# Minibinder mutants against a putative phage tail assembly chaperone

The target was a putative phage tail assembly chaperone from uncultured Desulfobacter sp.

Target sequence, possibly a single domain: MSEKTDVTLTINGTTLKFSVGSEDQERLIDELKTDSKVAPMHNFLTRTVDQESKEGLKPFLKMPAAVMQIGEKVVESSTPAIKITVGE

Starting binder: MSKKDERFVDMLANFLIDQKDKSDGKPTSKKTKKEIRDLAKKVLKKVKAGDYDEDDLVKETVEKAIKDDGFNPDDAELLEEGVKANIEGYN

Co-folded model of the target and the binder:
């Protein structure tokens, strides 16, 4: 069973929960294109949303800008901070 | 099929499979995955032809998924939004 990172967001007073694994992020990255981002992000959100948050997510799915904003936050919140330095 | 066409079929089919997996609580069978992929190809054919009403195509696609592939009717609204988003992502 792949490890998942739990993400909880409060959006306009509504709490939405997501469970994000590395495979979810990999599929998102593979699907993203310079000129096509809303559909991959939509699919990512619906794939990762916890069942109890599914109904609360639906109104935002009708709004491409909200899909992008929420999706970017879920990605950010499920990505551990890493320190990248160039070796000598 | 072009790379754009393959991407569309893969994304739409995988969206549908993911939702069926979540709803069923178990992996979708290989047979049903093939039927879902074939459904996505039919959607692509209509989208490429350009002579379609998007709302009708979306509803028709979800109705077929429910009738033929055992998707949960309670998910119809979410499935329709996902099919619509994928169609709009192709255009």
């Amino acid at each position: 069973m792949s490890e998942k990172t739990d993400v909880t967001l409060t959006i306009n007073g509504t709490t939405l929960k997501f469970s994000v694994g590395s495979e979810d992020q990999e599929r998102l990255i593979d699907e993203l294109k310079t000129d096509s981002k809303v559909a991959p992000m939509h699919n990512f959100l619906t794939r990762t949303v916890d069942q109890e948050s599914k109904e609360g997510l639906k109104p935002f799915l009708k709004m491409p800008a909200a899909v992008m904003q929420i999706g970017e936050k879920v990605v950010e919140s499920s990505t551990p901070a890493i320190k990248i330095t160039v070796g000598e | 099929m072009s790379k754009k066409d393959e991407r569309f079929v893969d994304m739409l089919a995988n969206f549908l499979i993911d939702q069926k997996d979540k709803s069923d609580g178990k992996p979708t069978s290989k047979k049903t995955k093939k039927e879902i992929r074939d459904l996505a190809k039919k959607v692509l054919k209509k989208v490429k032809a350009g002579d379609y009403d998007e709302d009708d195509l979306v509803k028709e696609t979800v109705e077929k998924a429910i009738k033929d592939d055992g998707f949960n009717p309670d998910d119809a609204e979410l499935l329709e939004e996902g099919v619509k988003a994928n169609i709009e992502g192709y255009n």

All structures and binding outcomes here are predictions from modeled interfaces, not measurements.

## Contacts around target residues 46–62

K22S+E77D+A85G ranked far lower than the starting binder, which served as the first reference (the best design so far). Binder K22 had hydrogen-bonded to the backbone of target R47 and V49, E77 had formed a salt bridge with target K62, and A85 had rested against target H42. Every replacement shortened a contacting side chain, and glycine tends to weaken helices. The mutant could not be placed reliably on the target, so the cause remained unresolved.

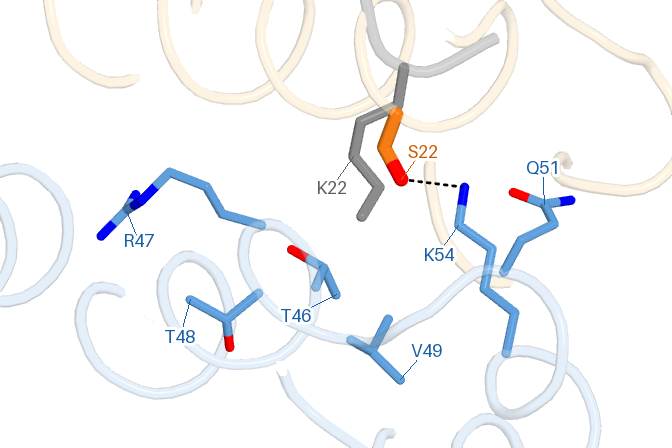
K22S near target R47 and V49, with the old side chain in gray, the new one in orange and target residues in blue. Each close-up shows one of several predicted models, with close polar atoms joined by dashes; only those that persist from model to model count as bonds in the text.

D69N+L78W+E81T outperformed the reference in silico and took its place. In binder helix 4, W78 kept the leucine's contacts with target T46, K54 and K58 and also reached V49 and L61, as a broad ring might be expected to do among nonpolar groups and lysine stems. T81 exchanged the glutamate's contact with target K62 for one with L61 and a hydrogen bond to H42. Binder E77 now paired with target K58, while position 69 stayed off the interface. No replacement could be credited individually.

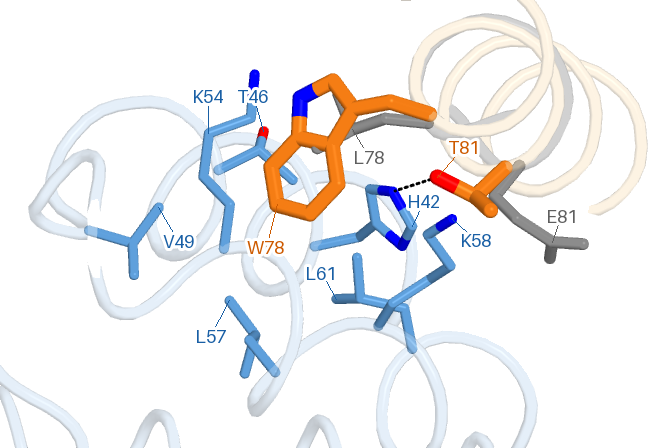
L78W and E81T with target H42, T46, V49, K54, K58 and L61.

Q19R+D75E+E77M was predicted to destabilize the complex severely. Binder Q19 had hydrogen-bonded to both the side chain and backbone of target T46, while D75 and E77 had paired with target K54 and K58. No dependable binding mode emerged. Removing an acid and adding an arginine may have suited this basic surface poorly.

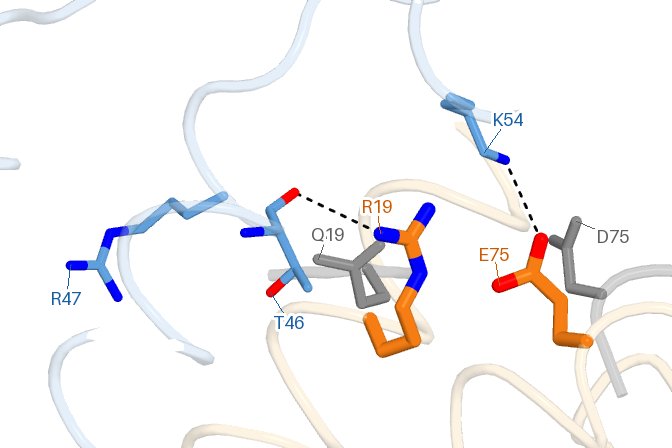
Q19R and D75E near target T46, R47 and K54.

## The helix 1 face and its helix 4 neighbors

R7H+F15Y+D18Y ranked lower than the reference. In binder helix 1, position 7 shifted from target T34 to E31 and K33, and Y15 lay against target N43 as the phenylalanine had. Y18 still touched target R27 and R47 and hydrogen-bonded to R27, but the aspartate's salt bridges to both were gone. That lost charge pairing was a plausible cause, though it was not tested alone.

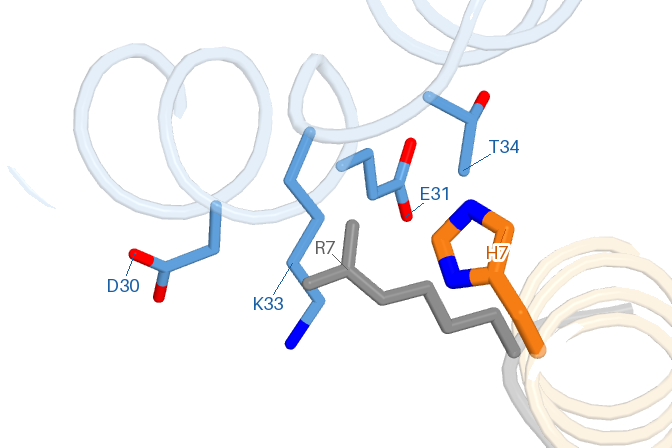
R7H near target E31, K33 and T34.

F15T+W78R+N86H underperformed badly in silico. It removed the binder rings that had covered target N43 and the V49/L61 patch, along with the N86 amide that had hydrogen-bonded to target N43. The model found no convincing arrangement for the complex. An arginine at 78 might have been repelled by target K54 and K58, but the other replacements could also have contributed.

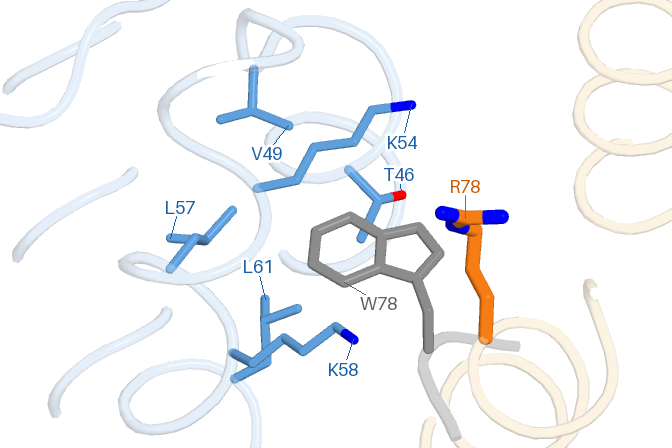
W78R with target T46, V49, K54, K58 and L61.

N14D+F15S+G89S ranked below the reference. Binder position 14 only grazed target R27 with either side chain, and S15 still met target N43, although with much less surface to offer than phenylalanine. In helix 4, the backbone hydrogen bond from G89 to target S36 gave way to faint contact between S89 and target S36 and A39.

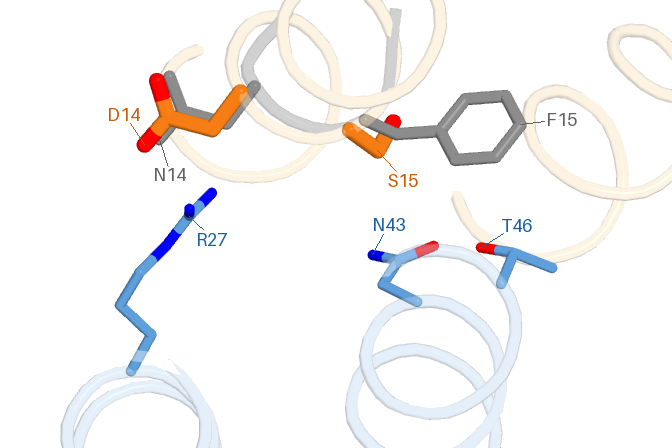
F15S and N14D near target R27, N43 and T46.

N14D alone was predicted to stabilize the complex, and this mutant became the reference. The contacts did not explain the gain: the asparagine had skimmed target R27, whereas the aspartate sat near the similarly charged target E31. Longer-range attraction to target arginines was one possibility. The result suggested that F15S, G89S or both had caused the preceding loss.

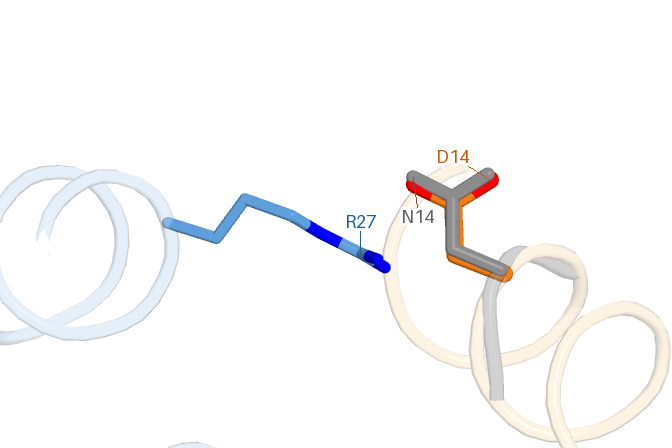
N14D beside target R27.

## The surfaces around target H42 and P40

E6K+P73K+A85Y ranked higher and was carried forward as the reference. Binder A85 had touched only target H42. Y85 spread across H42 and the nonpolar target residues V38, A39, L61, P64 and V67, and hydrogen-bonded to the L61 backbone. Binder R7 and G89 gained hydrogen bonds to target S36 and F15 reached target H42, while K22 and T81 lost their bonds to target T46 and H42, respectively.

Positions 6 and 73 made no persistent contact before or after. The tyrosine was therefore the most visible explanation, although indirect effects of the lysines could not be excluded.

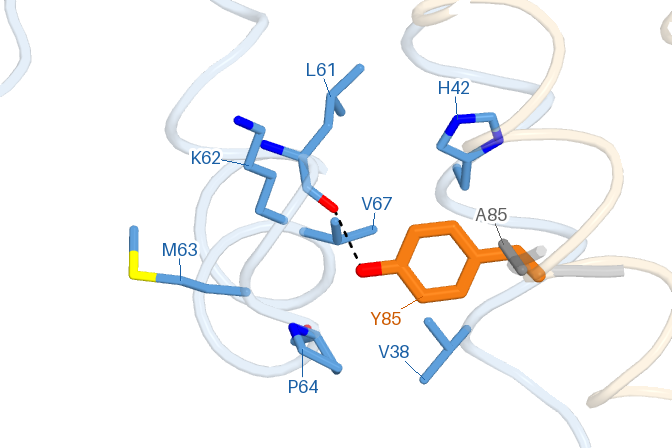
A85Y with target V38, H42, L61, P64 and V67.

T81A underperformed the new reference in silico. Binder T81 had by then only brushed target H42 and L61, and alanine retained just the light touch on H42. Such marginal contacts explained little, though threonine may have helped fill the space between the two target residues.

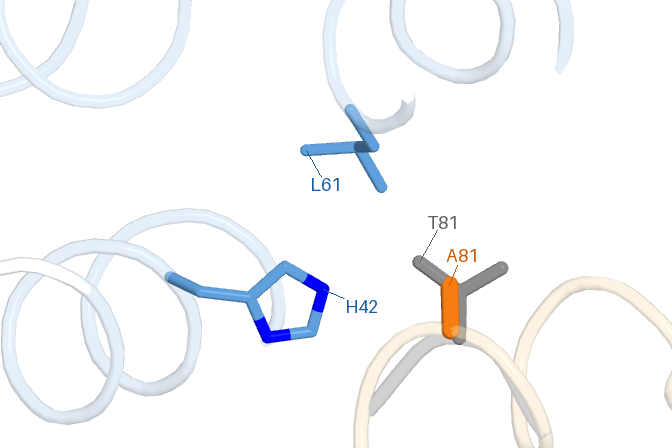
T81A beside target H42 and L61.

R7L+M11K+D18I was predicted to destabilize the complex strongly. Binder L7 touched target T34 but lacked the arginine's hydrogen bonds to target E31 and S36. K11 stayed against target E31 but left the methionine's nonpolar partners, A39 and P40, and formed a salt bridge with target D35. I18 lay against target R27 and R47 without the aspartate's charge pairing, and binder Y85 lost target L61 and V67. New interactions, including a salt bridge from binder D14 to target R27, evidently did not compensate.

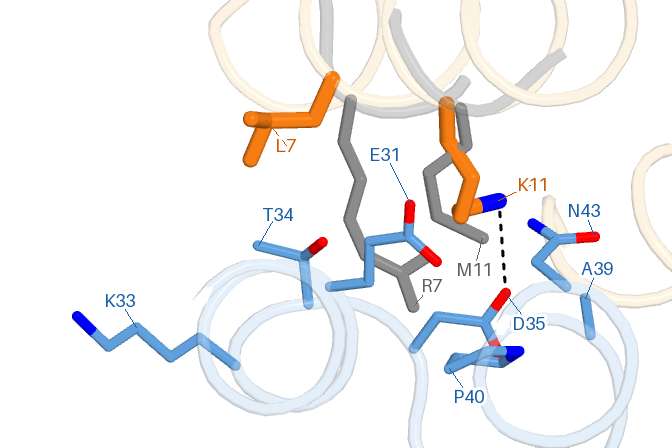
M11K and R7L near target E31, K33, D35, A39 and P40.

K22E+G82L+Y85H ranked far below the reference. Glutamate could not supply the side-chain hydrogen bonds that binder K22 had donated to the target backbone, and histidine offered a smaller, more polar ring than Y85. Leucine added bulk where binder G82 had passed close to target H42. Crowding was conceivable, but the placement of this mutant was too uncertain to examine it.

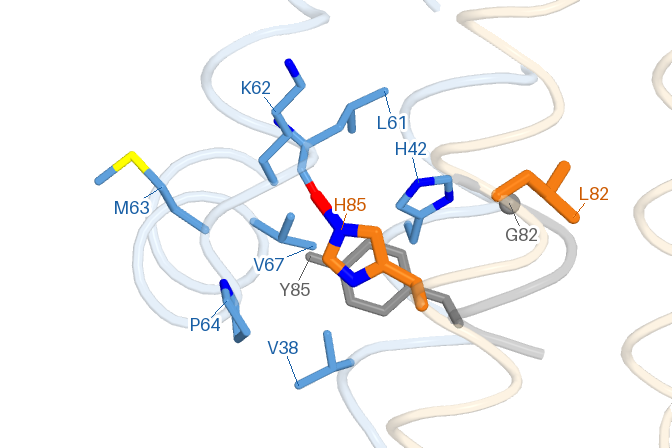
Y85H and G82L with target V38, H42, L61 and P64.

M11K by itself also ranked far lower. The lysine kept contact with target E31 but lost A39 and P40, and binder R7 slipped from target E31 and K33 toward T34. This isolated replacement suggested that the site favored methionine's flexible, nonpolar side chain over a charged one, despite the acid nearby.

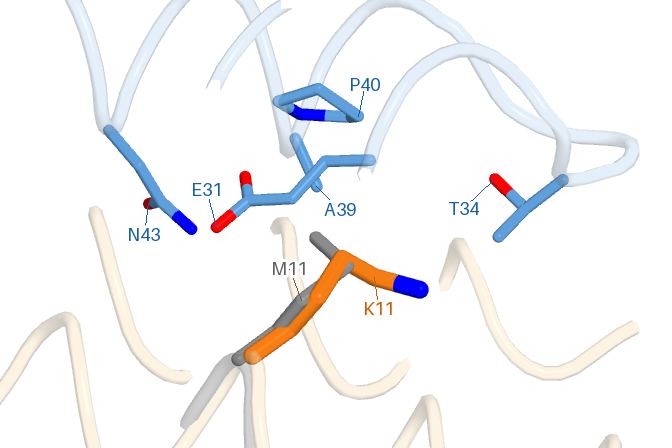
M11K near target E31, A39 and P40.

D14E+Y85K+N86Q underperformed in silico by a wide margin. Binder E14 remained near the negative charge of target E31, and Q86 preserved the hydrogen bond to target N43. K85 retained only target V38 and H42 from the tyrosine's footprint, bringing a charge to a largely nonpolar patch. Binder F15 also lost target H42, E77 its salt bridge to target K62, and G89 its bond to target S36. The lysine was a likely but unproven contributor.

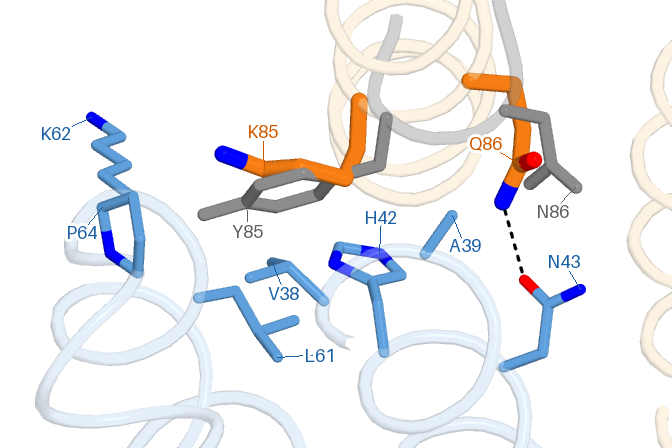
Y85K and N86Q with target V38, A39, H42, N43 and L61.

Y85V ranked about level with the reference, which was retained. Valine kept target V38, A39 and H42 but gave up L61, P64, V67 and the backbone hydrogen bond. The tyrosine's longer reach thus appeared dispensable, and nonpolar coverage of the nearer part of the patch may have been enough.

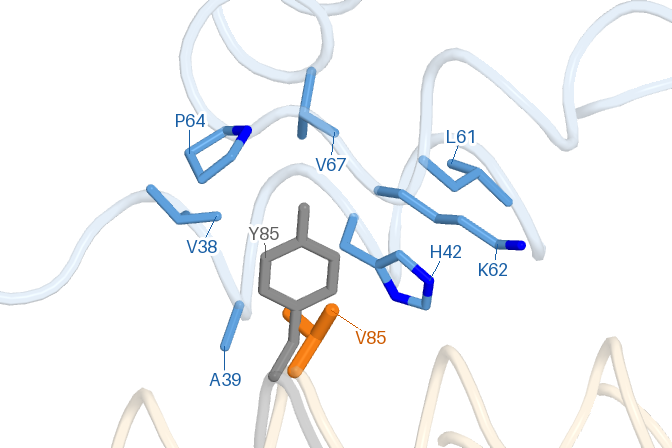
Y85V with target V38, A39, H42, L61, P64 and V67.

F15S on its own was predicted to destabilize the complex markedly. The binder's phenyl ring had lain against target H42 and N43, whereas serine scarcely reached N43. Binder R7 also lost its hydrogen bonds to target S36, and a regained bond between binder T81 and target H42 did not rescue the mutant. Bulk at position 15 probably helped seat helix 1, consistent with the earlier decline of a mutant containing F15S.

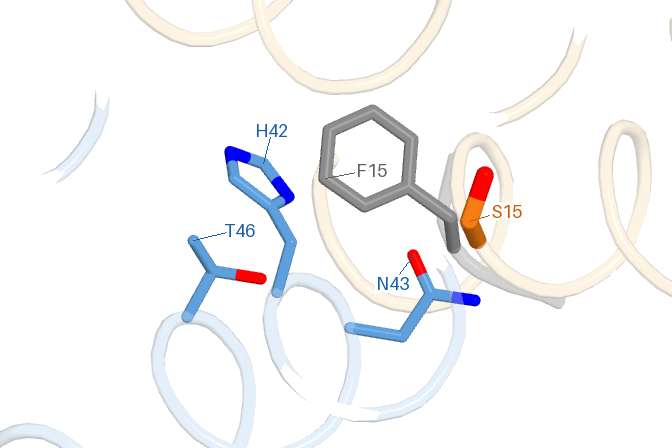
F15S beside target H42, N43 and T46.

M11Q+K22M+Y85F ranked much lower. Binder Q11, like K11, held target E31 but not A39 or P40. M22 touched target R47 without the lysine's backbone hydrogen bonds, and binder R7 lost its bonds to target E31 and S36. F85 kept most of the tyrosine's footprint, losing target A39 and the bond to L61. Since valine had been tolerated at 85, the helix 1 replacements were the likelier causes.

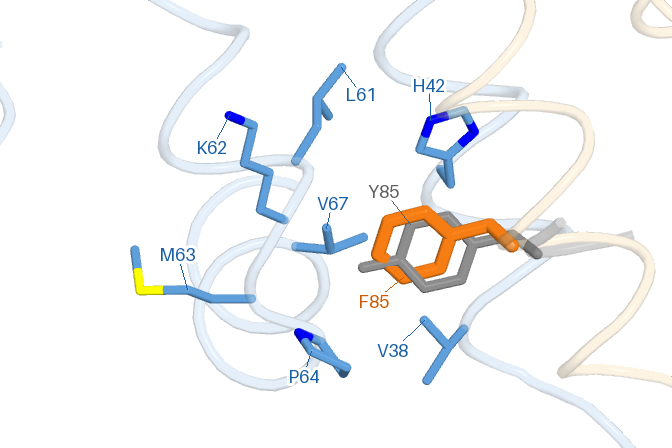
Y85F with target V38, H42, L61, P64 and V67.

M11Q+G50K+Y85A likewise underperformed heavily in silico. Binder Q11 again lost target A39 and P40, and A85 touched only target H42, so neither covered the nonpolar stretch at target residues 38–40. Binder R7 traded its bonds to the backbone of target E31 and S36 for a salt bridge with D35. Loop position 50 stayed away from the target. The share of each replacement could not be separated.

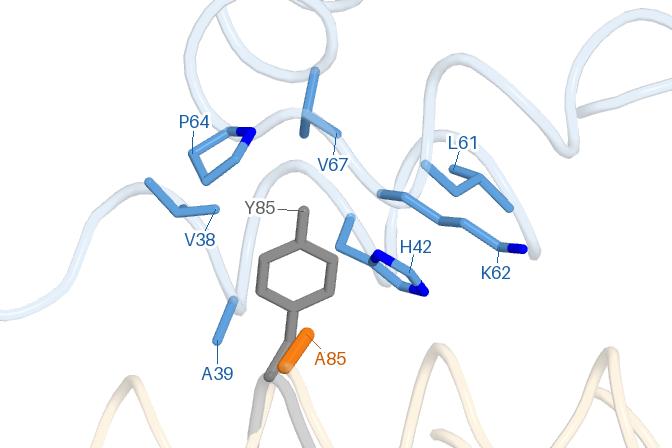
Y85A with target V38, A39, H42, L61, P64 and V67.

## The polar contact at target T46

Q19N ranked lower than the reference. Binder Q19 had hydrogen-bonded to the side chain and backbone of target T46, whereas asparagine, the same amide on a shorter stem, made only glancing contact. Binder F15 now touched target T46, but this apparently did not offset the lost bonds.

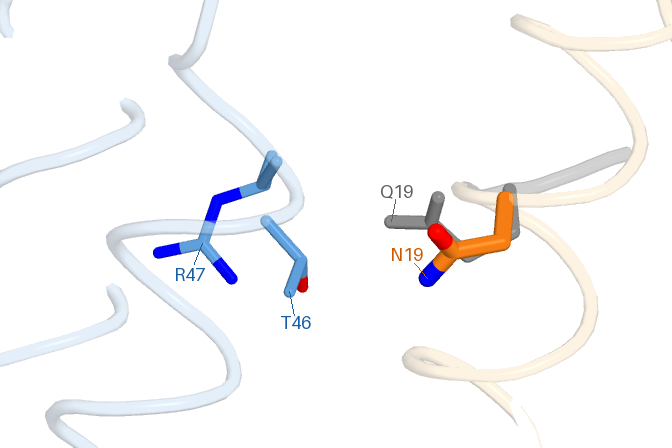
Q19N beside target T46 and R47.

## The resulting interface

The best design carried E6K+N14D+D69N+P73K+L78W+E81T+A85Y. It ranked far higher than the starting binder, and its interface was predicted with confidence.

Final binder: MSKKDKRFVDMLADFLIDQKDKSDGKPTSKKTKKEIRDLAKKVLKKVKAGDYDEDDLVKETVEKAIKDNGFNKDDAEWLETGVKYNIEGYN

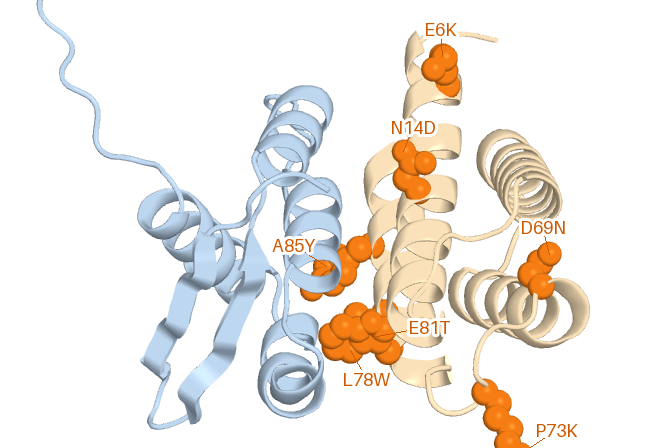
The final complex, with the target in pale blue, the binder in pale orange and side chains differing from the start as orange spheres.

On binder helix 1, the predictions favored nonpolar M11 against target A39 and P40, bulky F15 against target H42 and N43, and an amide at 19 long enough to bond with target T46. Single replacements supported each preference, as well as aspartate over asparagine at 14, for which the reason was unclear. The best model also used binder D18 against target R27 and R47, and R7 and K22 as donors to the target backbone, but these were changed only in combinations.

On helix 4, the predictions favored threonine over alanine at 81 and a nonpolar group at 85 covering target V38, A39 and H42, where valine served about as well as tyrosine. Evidence was less direct for the large W78 ring against target V49 and L61, the N86 amide at target N43, the glycines at 82 and 89, and the acids D75 and E77 facing target lysines.

The clearest changes to avoid were lysine at 11, serine at 15, a shorter amide at 19 and alanine at 81. Combined mutants also argued, less firmly, against glutamine at 11, positive charge at 78 or 85, and loss of the charges at 18 and 22.